# Designing a nanobody against a shark immunoglobulin domain

The target is an Ig-like domain of the Ig heavy chain C region from Heterodontus francisci.

Target sequence: PAIKLLPPSIEQVLLEATVTLTCVVSNAPYGVNVSWTQEQKPLKSEIAVQPGEDPDSVISTVDISTQAWLSEAVFYCVVSHQDLPTPLRDSIH

Starting nanobody, numbered sequentially along the chain: EVQLLESGGGLVQAGDSLRLSCAASGRTFRIVITGWFRQAPGKEREFVAAIAWIGDRTYYADSVKGRFTISRDNAKNTVYLQMNSLKPEDTAIYYCAAKALDLDEDPSYLILKPYWGQGTQVTVSS

Computed backbone of the complex, before any changes:
């Protein structure tokens, strides 16, 4: 499995009060858990079931304030599953 | 309330350069991000470039990467768009947009608000 963390659209950043981050998990086993944090602060945890664009991919999204996104804080997407010996991790700022 | 004033537009020939300015004025405010959009006749408004007022983050549409450079002058509350190697397809009204906090409001209710300028025409002849 592989992980990719996508930034929000620039239109969302300029025009909306909240922006959406997207974590894409490729070749995901059933029941992967996706956890989101801002620095060390937990934001969200879920079992990812929303299909992505590619086959066998799933996505998780989190909405954060535009102000938080623009503060240069680091956001993490952490993917875990019992079939993974260590969790997958990606970050974006 | 924050007011944005664009300037620097005009008529130029393909290959020329122009520099647009977006000056912010008003009472007490703090700009967080400033960007440029453009709208050509019969087309939808599209994003061009943006710059955050903290850090090094800049953003560019694919169609302008390598040709346009966005920068800021914090002392003048002004953002610049340097447009090089202009093409006829760059012809549009260019709008400045910014998100800012109005610091005259109660700190418990401060909200980022979008502000728009009135636009400046850029025309690139072949």

All structures and binding effects described here come from prediction rather than measurement.

## The binder surface around target L14

The first candidate makes the binder changes I33Y and G35M, and predicted binding worsens sharply. The starting design remains the incumbent, meaning the best so far. Its CDR1 residue I33 rests against target L14 and L70, while G35 only grazes L14. The candidate cannot be placed reliably on the target. Crowding around L14 is a plausible cause, but either enlarged side chain could be responsible.

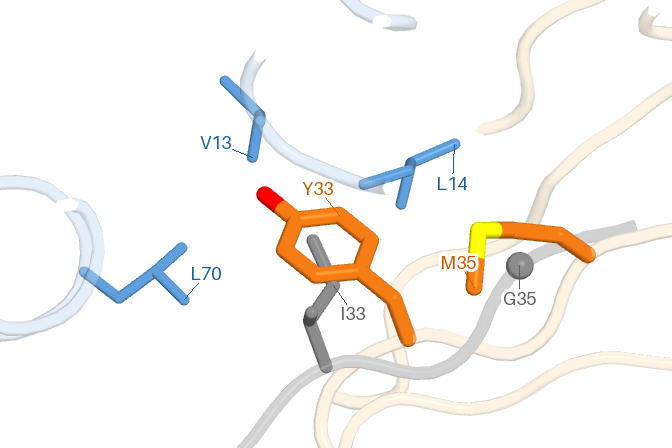
I33Y and G35M near target V13, L14 and L70, with old side chains in gray, new ones in orange and target residues in blue. These views use one predicted model apiece and draw its polar contacts as dashes; the description keeps to bonds found in a majority of the models.

In this model, the CDR3 change K99W appears to leave the binder worse at binding, so it is dropped. The incumbent's K99 hydrogen-bonds to the backbone of target V13 and E16 and lies against L14, L15 and E16. Tryptophan yields no trustworthy complex. Helix ends expose backbone carbonyls, which probably suit a flexible, positive side chain better than a rigid ring.

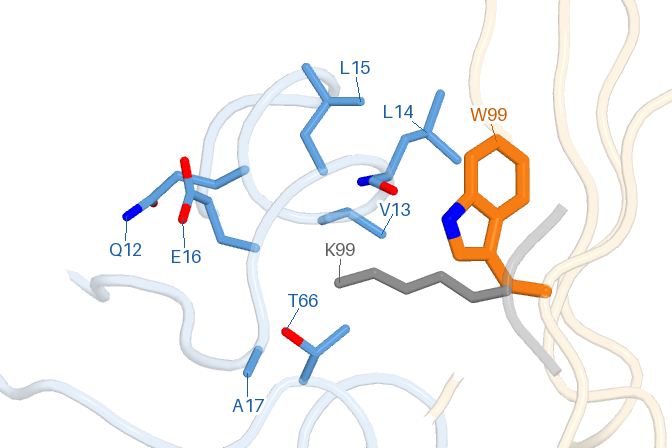
K99W beside target residues Q12 to A17 and T66.

Modelled binding places the next candidate, G35L with R57K, below the incumbent. In CDR2, the original R57 hydrogen-bonds to target H93, including its backbone, and lysine offers fewer donor groups. Leucine also adds bulk where G35 skims target L14. With no dependable arrangement to inspect, we cannot separate these explanations, and neither change is kept.

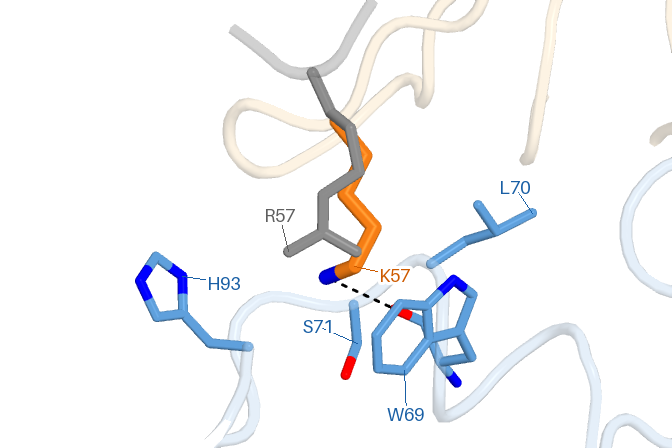
R57K with target W69, L70, S71 and H93.

## CDR2 and binder position 99

Per the model, binding after I54T and G55A moves neither up nor down, and the incumbent stays. Binder position 54 remains at the fringe of target E72, while alanine at 55 loses glycine's backbone hydrogen bond to it. Binder F37 and F47 gain contact with target L15 and E11, respectively, as I33 and K99 give up some packing. These gains and losses may cancel.

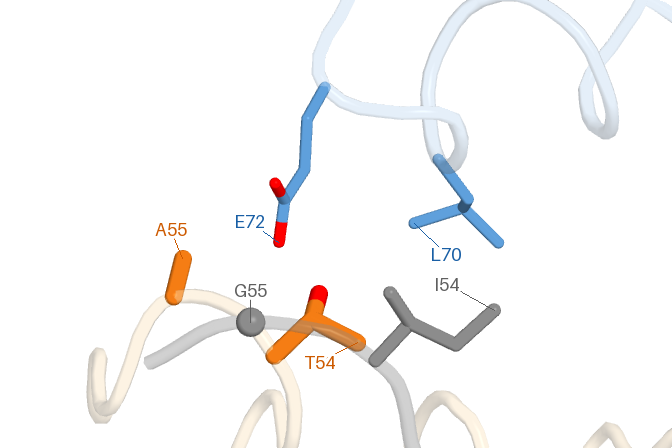
I54T and G55A near target L70 and E72.

Predicted binding deteriorates with I33H and K99R, and the pair is set aside. The model finds no convincing placement. Histidine puts a polar ring where binder I33 meets target L14 and L70, a likely mismatch. Arginine retains the charge and donor ability of binder K99, and a paired result cannot show that it does any harm.

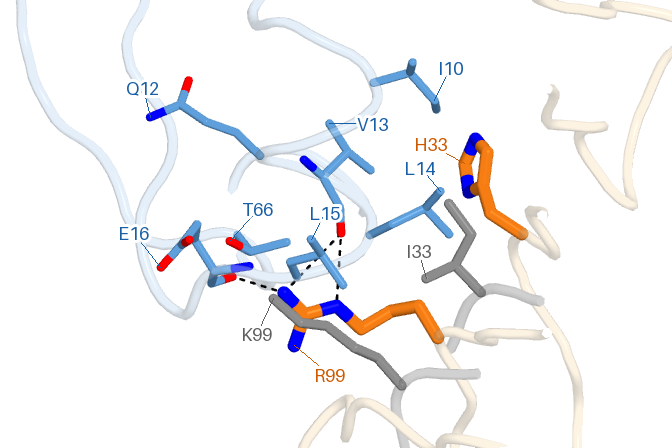
K99R and I33H with target I10, Q12 to E16, and T66.

According to the structural model, I54R increases binding, giving a new incumbent. The old isoleucine only brushes target E72, and the arginine has no consistent partner. Binder F37 gains target E11, while K99 and L112 lose packing against target E16 and T66, respectively. A positive charge near acidic E72 could help, but the contacts do not explain the gain.

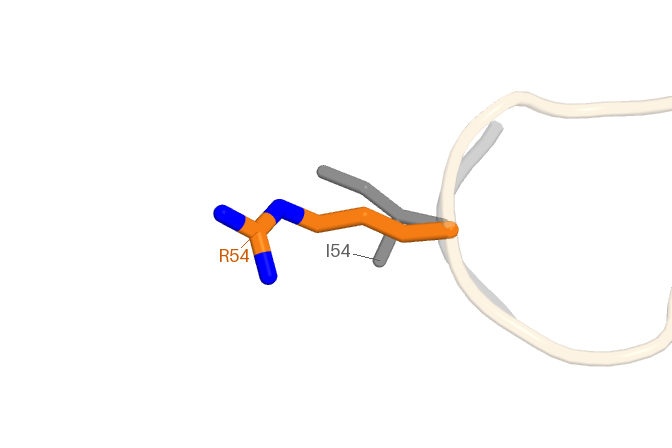
I54R, with the old binder laid onto the new pose and no target residue close enough to draw.

The next candidate combines A52Y with K99R, and predicted binding improves, so both are carried forward. Binder A52 has no regular contact, whereas tyrosine reaches target I10 and L70 and hydrogen-bonds to W69. Binder R99 keeps lysine's bonds to the backbone of target V13, L14 and E16 and adds contact with T66. The tyrosine's bridge between the target's helices looks like the larger gain, though neither change is tested alone. Arginine is evidently acceptable at 99, which casts suspicion on I33H in the earlier pair.

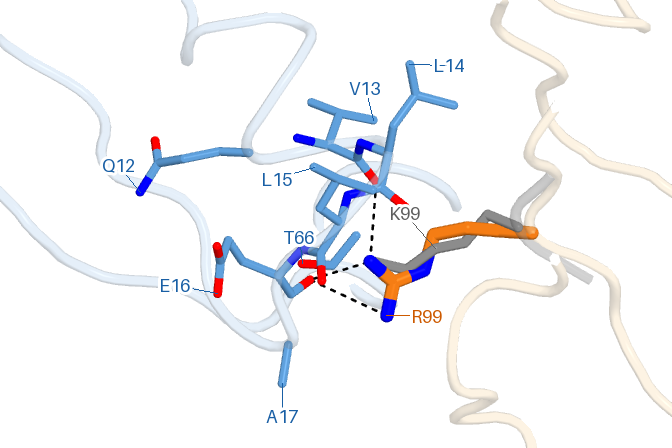
K99R beside target residues Q12 to A17 and T66.

## The binder loops across both target helices

In this model, T58P with I111P appears to make a better binder, and this candidate becomes the incumbent. Neither proline holds a contact, and position 111 gives up isoleucine's contact with target Q67. Nearby, however, binder S108 gains a backbone hydrogen bond to Q67, and L110 settles against target T66 and L70. Proline restricts the backbone, so P111 may shape CDR3 to present its neighbours, although P58 could also contribute.

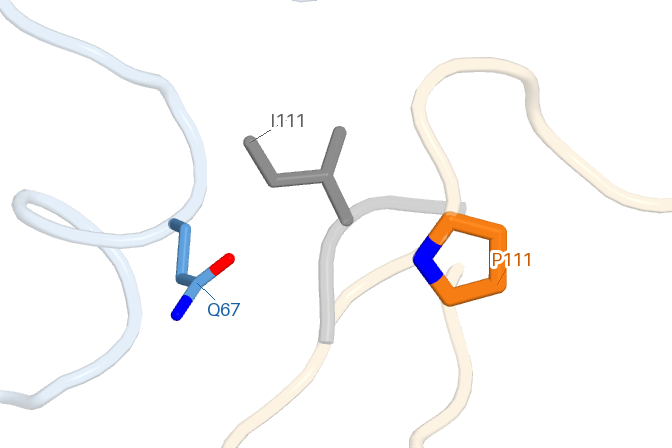
I111P next to target Q67.

Y52V with R99Y ranks far below the incumbent in predicted binding and is discarded. No credible complex emerges. Valine cannot reproduce binder Y52's hydrogen bond to target W69 and has less reach toward I10. Tyrosine at 99 is probably a poor substitute for arginine against the backbone of target V13 and E16, echoing the tryptophan result.

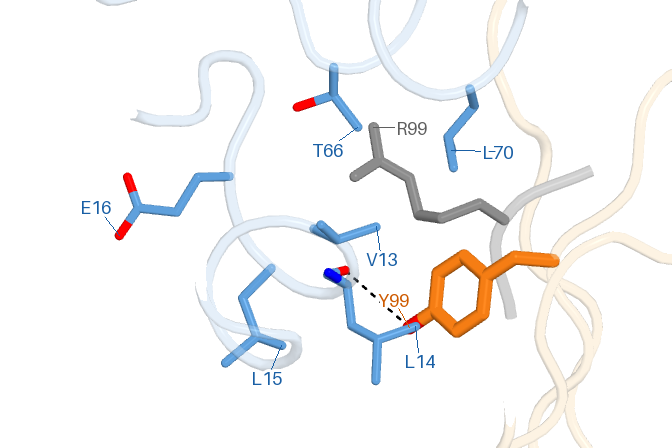
R99Y with target V13 to E16, T66 and L70.

Per the model, binding moves upward after V32Y and Y109E, and both join the incumbent. Binder position 32 touches target L70 before and after, position 109 stays marginal to target Q67, and binder L110 loses L70. A tyrosine ring might cover that leucine more fully than valine does, but the contacts leave the improvement unexplained.

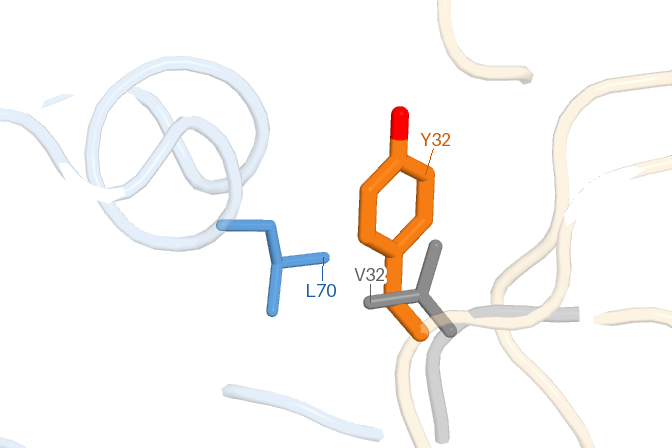
V32Y beside target L70.

Modelled binding deteriorates after I33V and Y52D, so the incumbent stands. Binder V33 keeps target I10 and L14 but loses isoleucine's contact with V13. Binder D52 gives up tyrosine's packing against target I10, V13 and L70, along with the bond to W69. A short, charged side chain seems ill suited to this hydrophobic patch, though the smaller valine may share the blame.

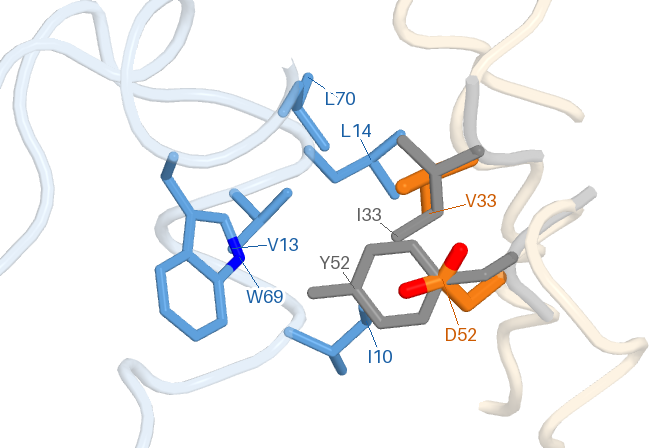
I33V and Y52D with target I10, V13, L14, W69 and L70.

According to the structural model, R99S with E109Q decreases binding, and neither is retained. Serine loses binder R99's bonds to the backbone of target V13 and E16, presumably because it is too short. Binder position 109 has little contact in either form, making serine the likelier cause. CDR3 also rearranges, with binder L112 replacing L110 at target T66 and S108 losing its bond to target Q67.

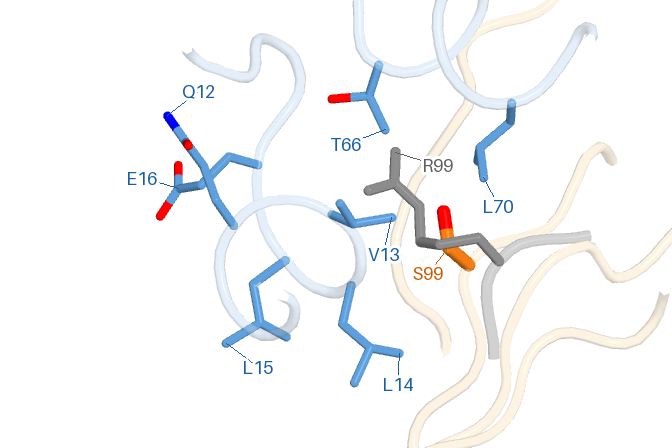
R99S with target Q12 to E16, T66 and L70.

## Along the target helix from T66 to L70

With Y32W and L112M, predicted binding worsens greatly, and the incumbent is unchanged. Binder W32 keeps contact with target L70 and adds a hydrogen bond to its backbone, while position 112 moves from target A17 to Q67 and L70. Meanwhile, binder S108 and L110 lose their backbone bonds to Q67, and L110 leaves target T66. The new contacts seem to be poor compensation for disturbing CDR3.

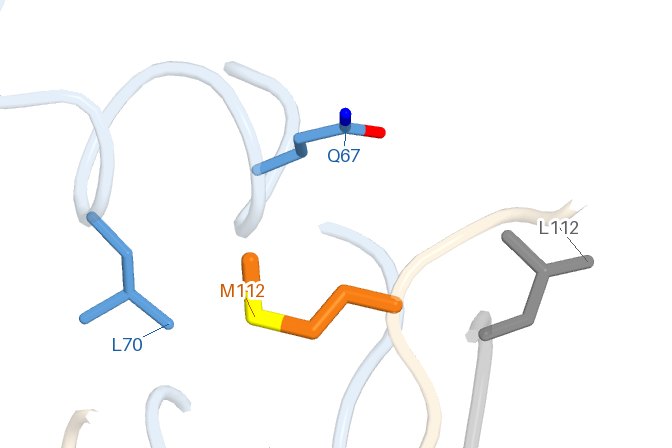
L112M near target Q67 and L70, with the old binder laid onto the new pose.

In this model, L110W with P114V appears to weaken binding, so both are dropped. Binder L110 lies against target T66 and Q67 and bonds to Q67 through the backbone, whereas tryptophan holds no contact. Binder V114 still meets target L15, as proline does. Binder L112 shifts onto T66 and Q67, and R54 loses packing against target E72. The large ring may not fit the leucine's site.

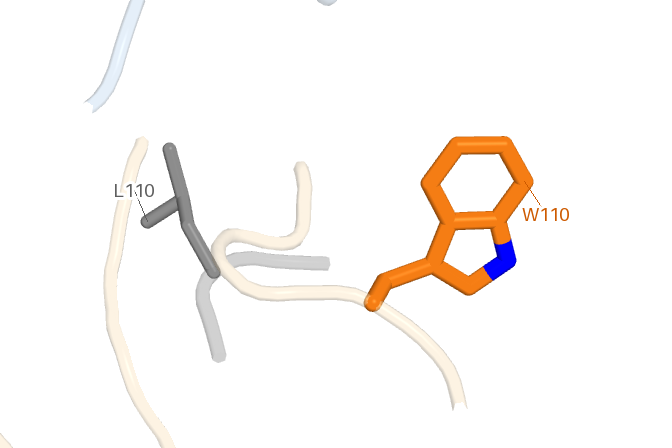
L110W, with the old binder laid onto the new pose and no target residue near enough to show.

The computed ranking puts L110Y alone below the incumbent, which stays. Tyrosine also loses the leucine's hold on target T66 and Q67. Binder S108 loses Q67, L112 moves from target A17 to Q67, and P114 leaves target L15. This single change isolates position 110 and suggests that a side chain can govern backbone bonds by setting how its loop sits.

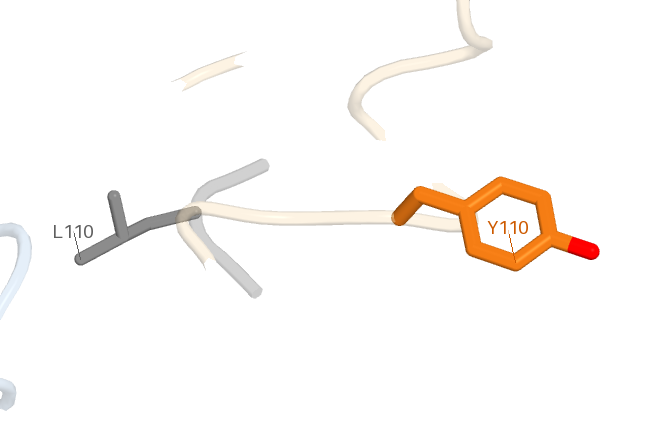
L110Y, with the old binder laid onto the new pose and no target residue within drawing range.

Per the model, binding moves downward after Y32L and R99I, and the pair is rejected. Binder L32 still meets target L70. Binder I99 touches target L14 and L70, but its side chain cannot donate arginine's hydrogen bonds to the backbone of V13 and E16. Binder I33 and F47 also lose some packing. Hydrophobic contact at 99 seems insufficient, although the change at 32 may matter too.

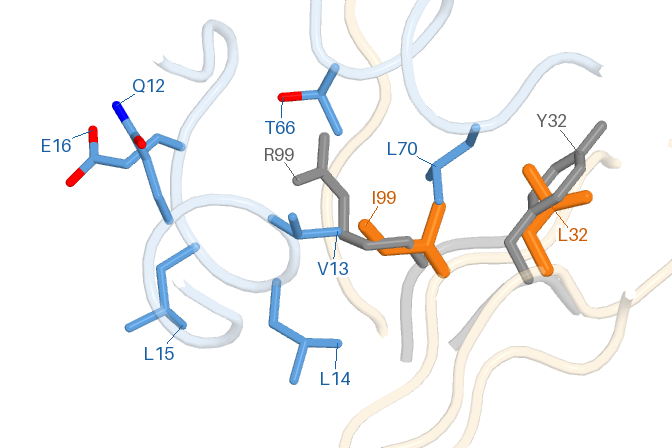
R99I and Y32L with target Q12 to E16, T66 and L70.

Predicted binding deteriorates steeply after Y52L and R54P, leaving the incumbent in place. Binder L52 merely grazes target L70, losing tyrosine's contacts with I10, V13 and W69. In this incumbent, binder R54 forms a salt bridge with target E72, which proline cannot make. Binder R99, S108 and L110 also lose contacts, suggesting that disruption in CDR2 spreads across the interface.

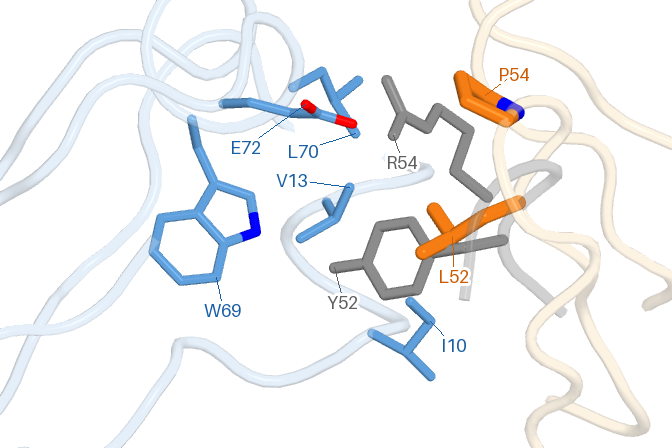
Y52L and R54P with target I10, V13, W69, L70 and E72.

## The interface as a whole

The best design carries V32Y, A52Y, I54R, T58P, K99R, Y109E and I111P. Its predicted binding is far better than the starting design's, and its interface is modelled with confidence.

Final sequence: EVQLLESGGGLVQAGDSLRLSCAASGRTFRIYITGWFRQAPGKEREFVAAIYWRGDRPYYADSVKGRFTISRDNAKNTVYLQMNSLKPEDTAIYYCAARALDLDEDPSELPLKPYWGQGTQVTVSS

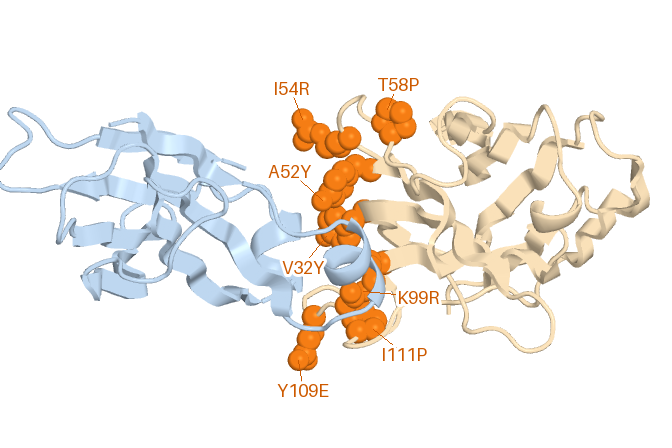
The final complex, with the target in pale blue, the binder in pale orange and side chains that differ from the start as orange spheres.

The predictions favor hydrophobic cover for target I10, V13, L14 and L15, supplied by binder I33, Y59 and P114 and the framework aromatics F37, F47 and W116. They favor tyrosine at binder 52, spanning both helices and bonding to target W69, with binder Y32 against target L70.

Around that core, they favor long, positive side chains: lysine or arginine at binder 99 for the backbone of target V13 and E16, and arginine at 54 for target E72. In CDR3, leucine at 110, beside P111, suits target T66 and Q67, with backbone bonds from binder 108 and 110 to Q67 and binder L112 resting on target A17.

The predictions disfavor aromatic replacements at binder 99 and 110. With less certainty, since these changes come in pairs, they also argue against bulk at 35, rings at 33, short or nonpolar side chains at 99, smaller replacements for Y52, and changes that pull CDR3 out of its hydrogen bonds with target Q67.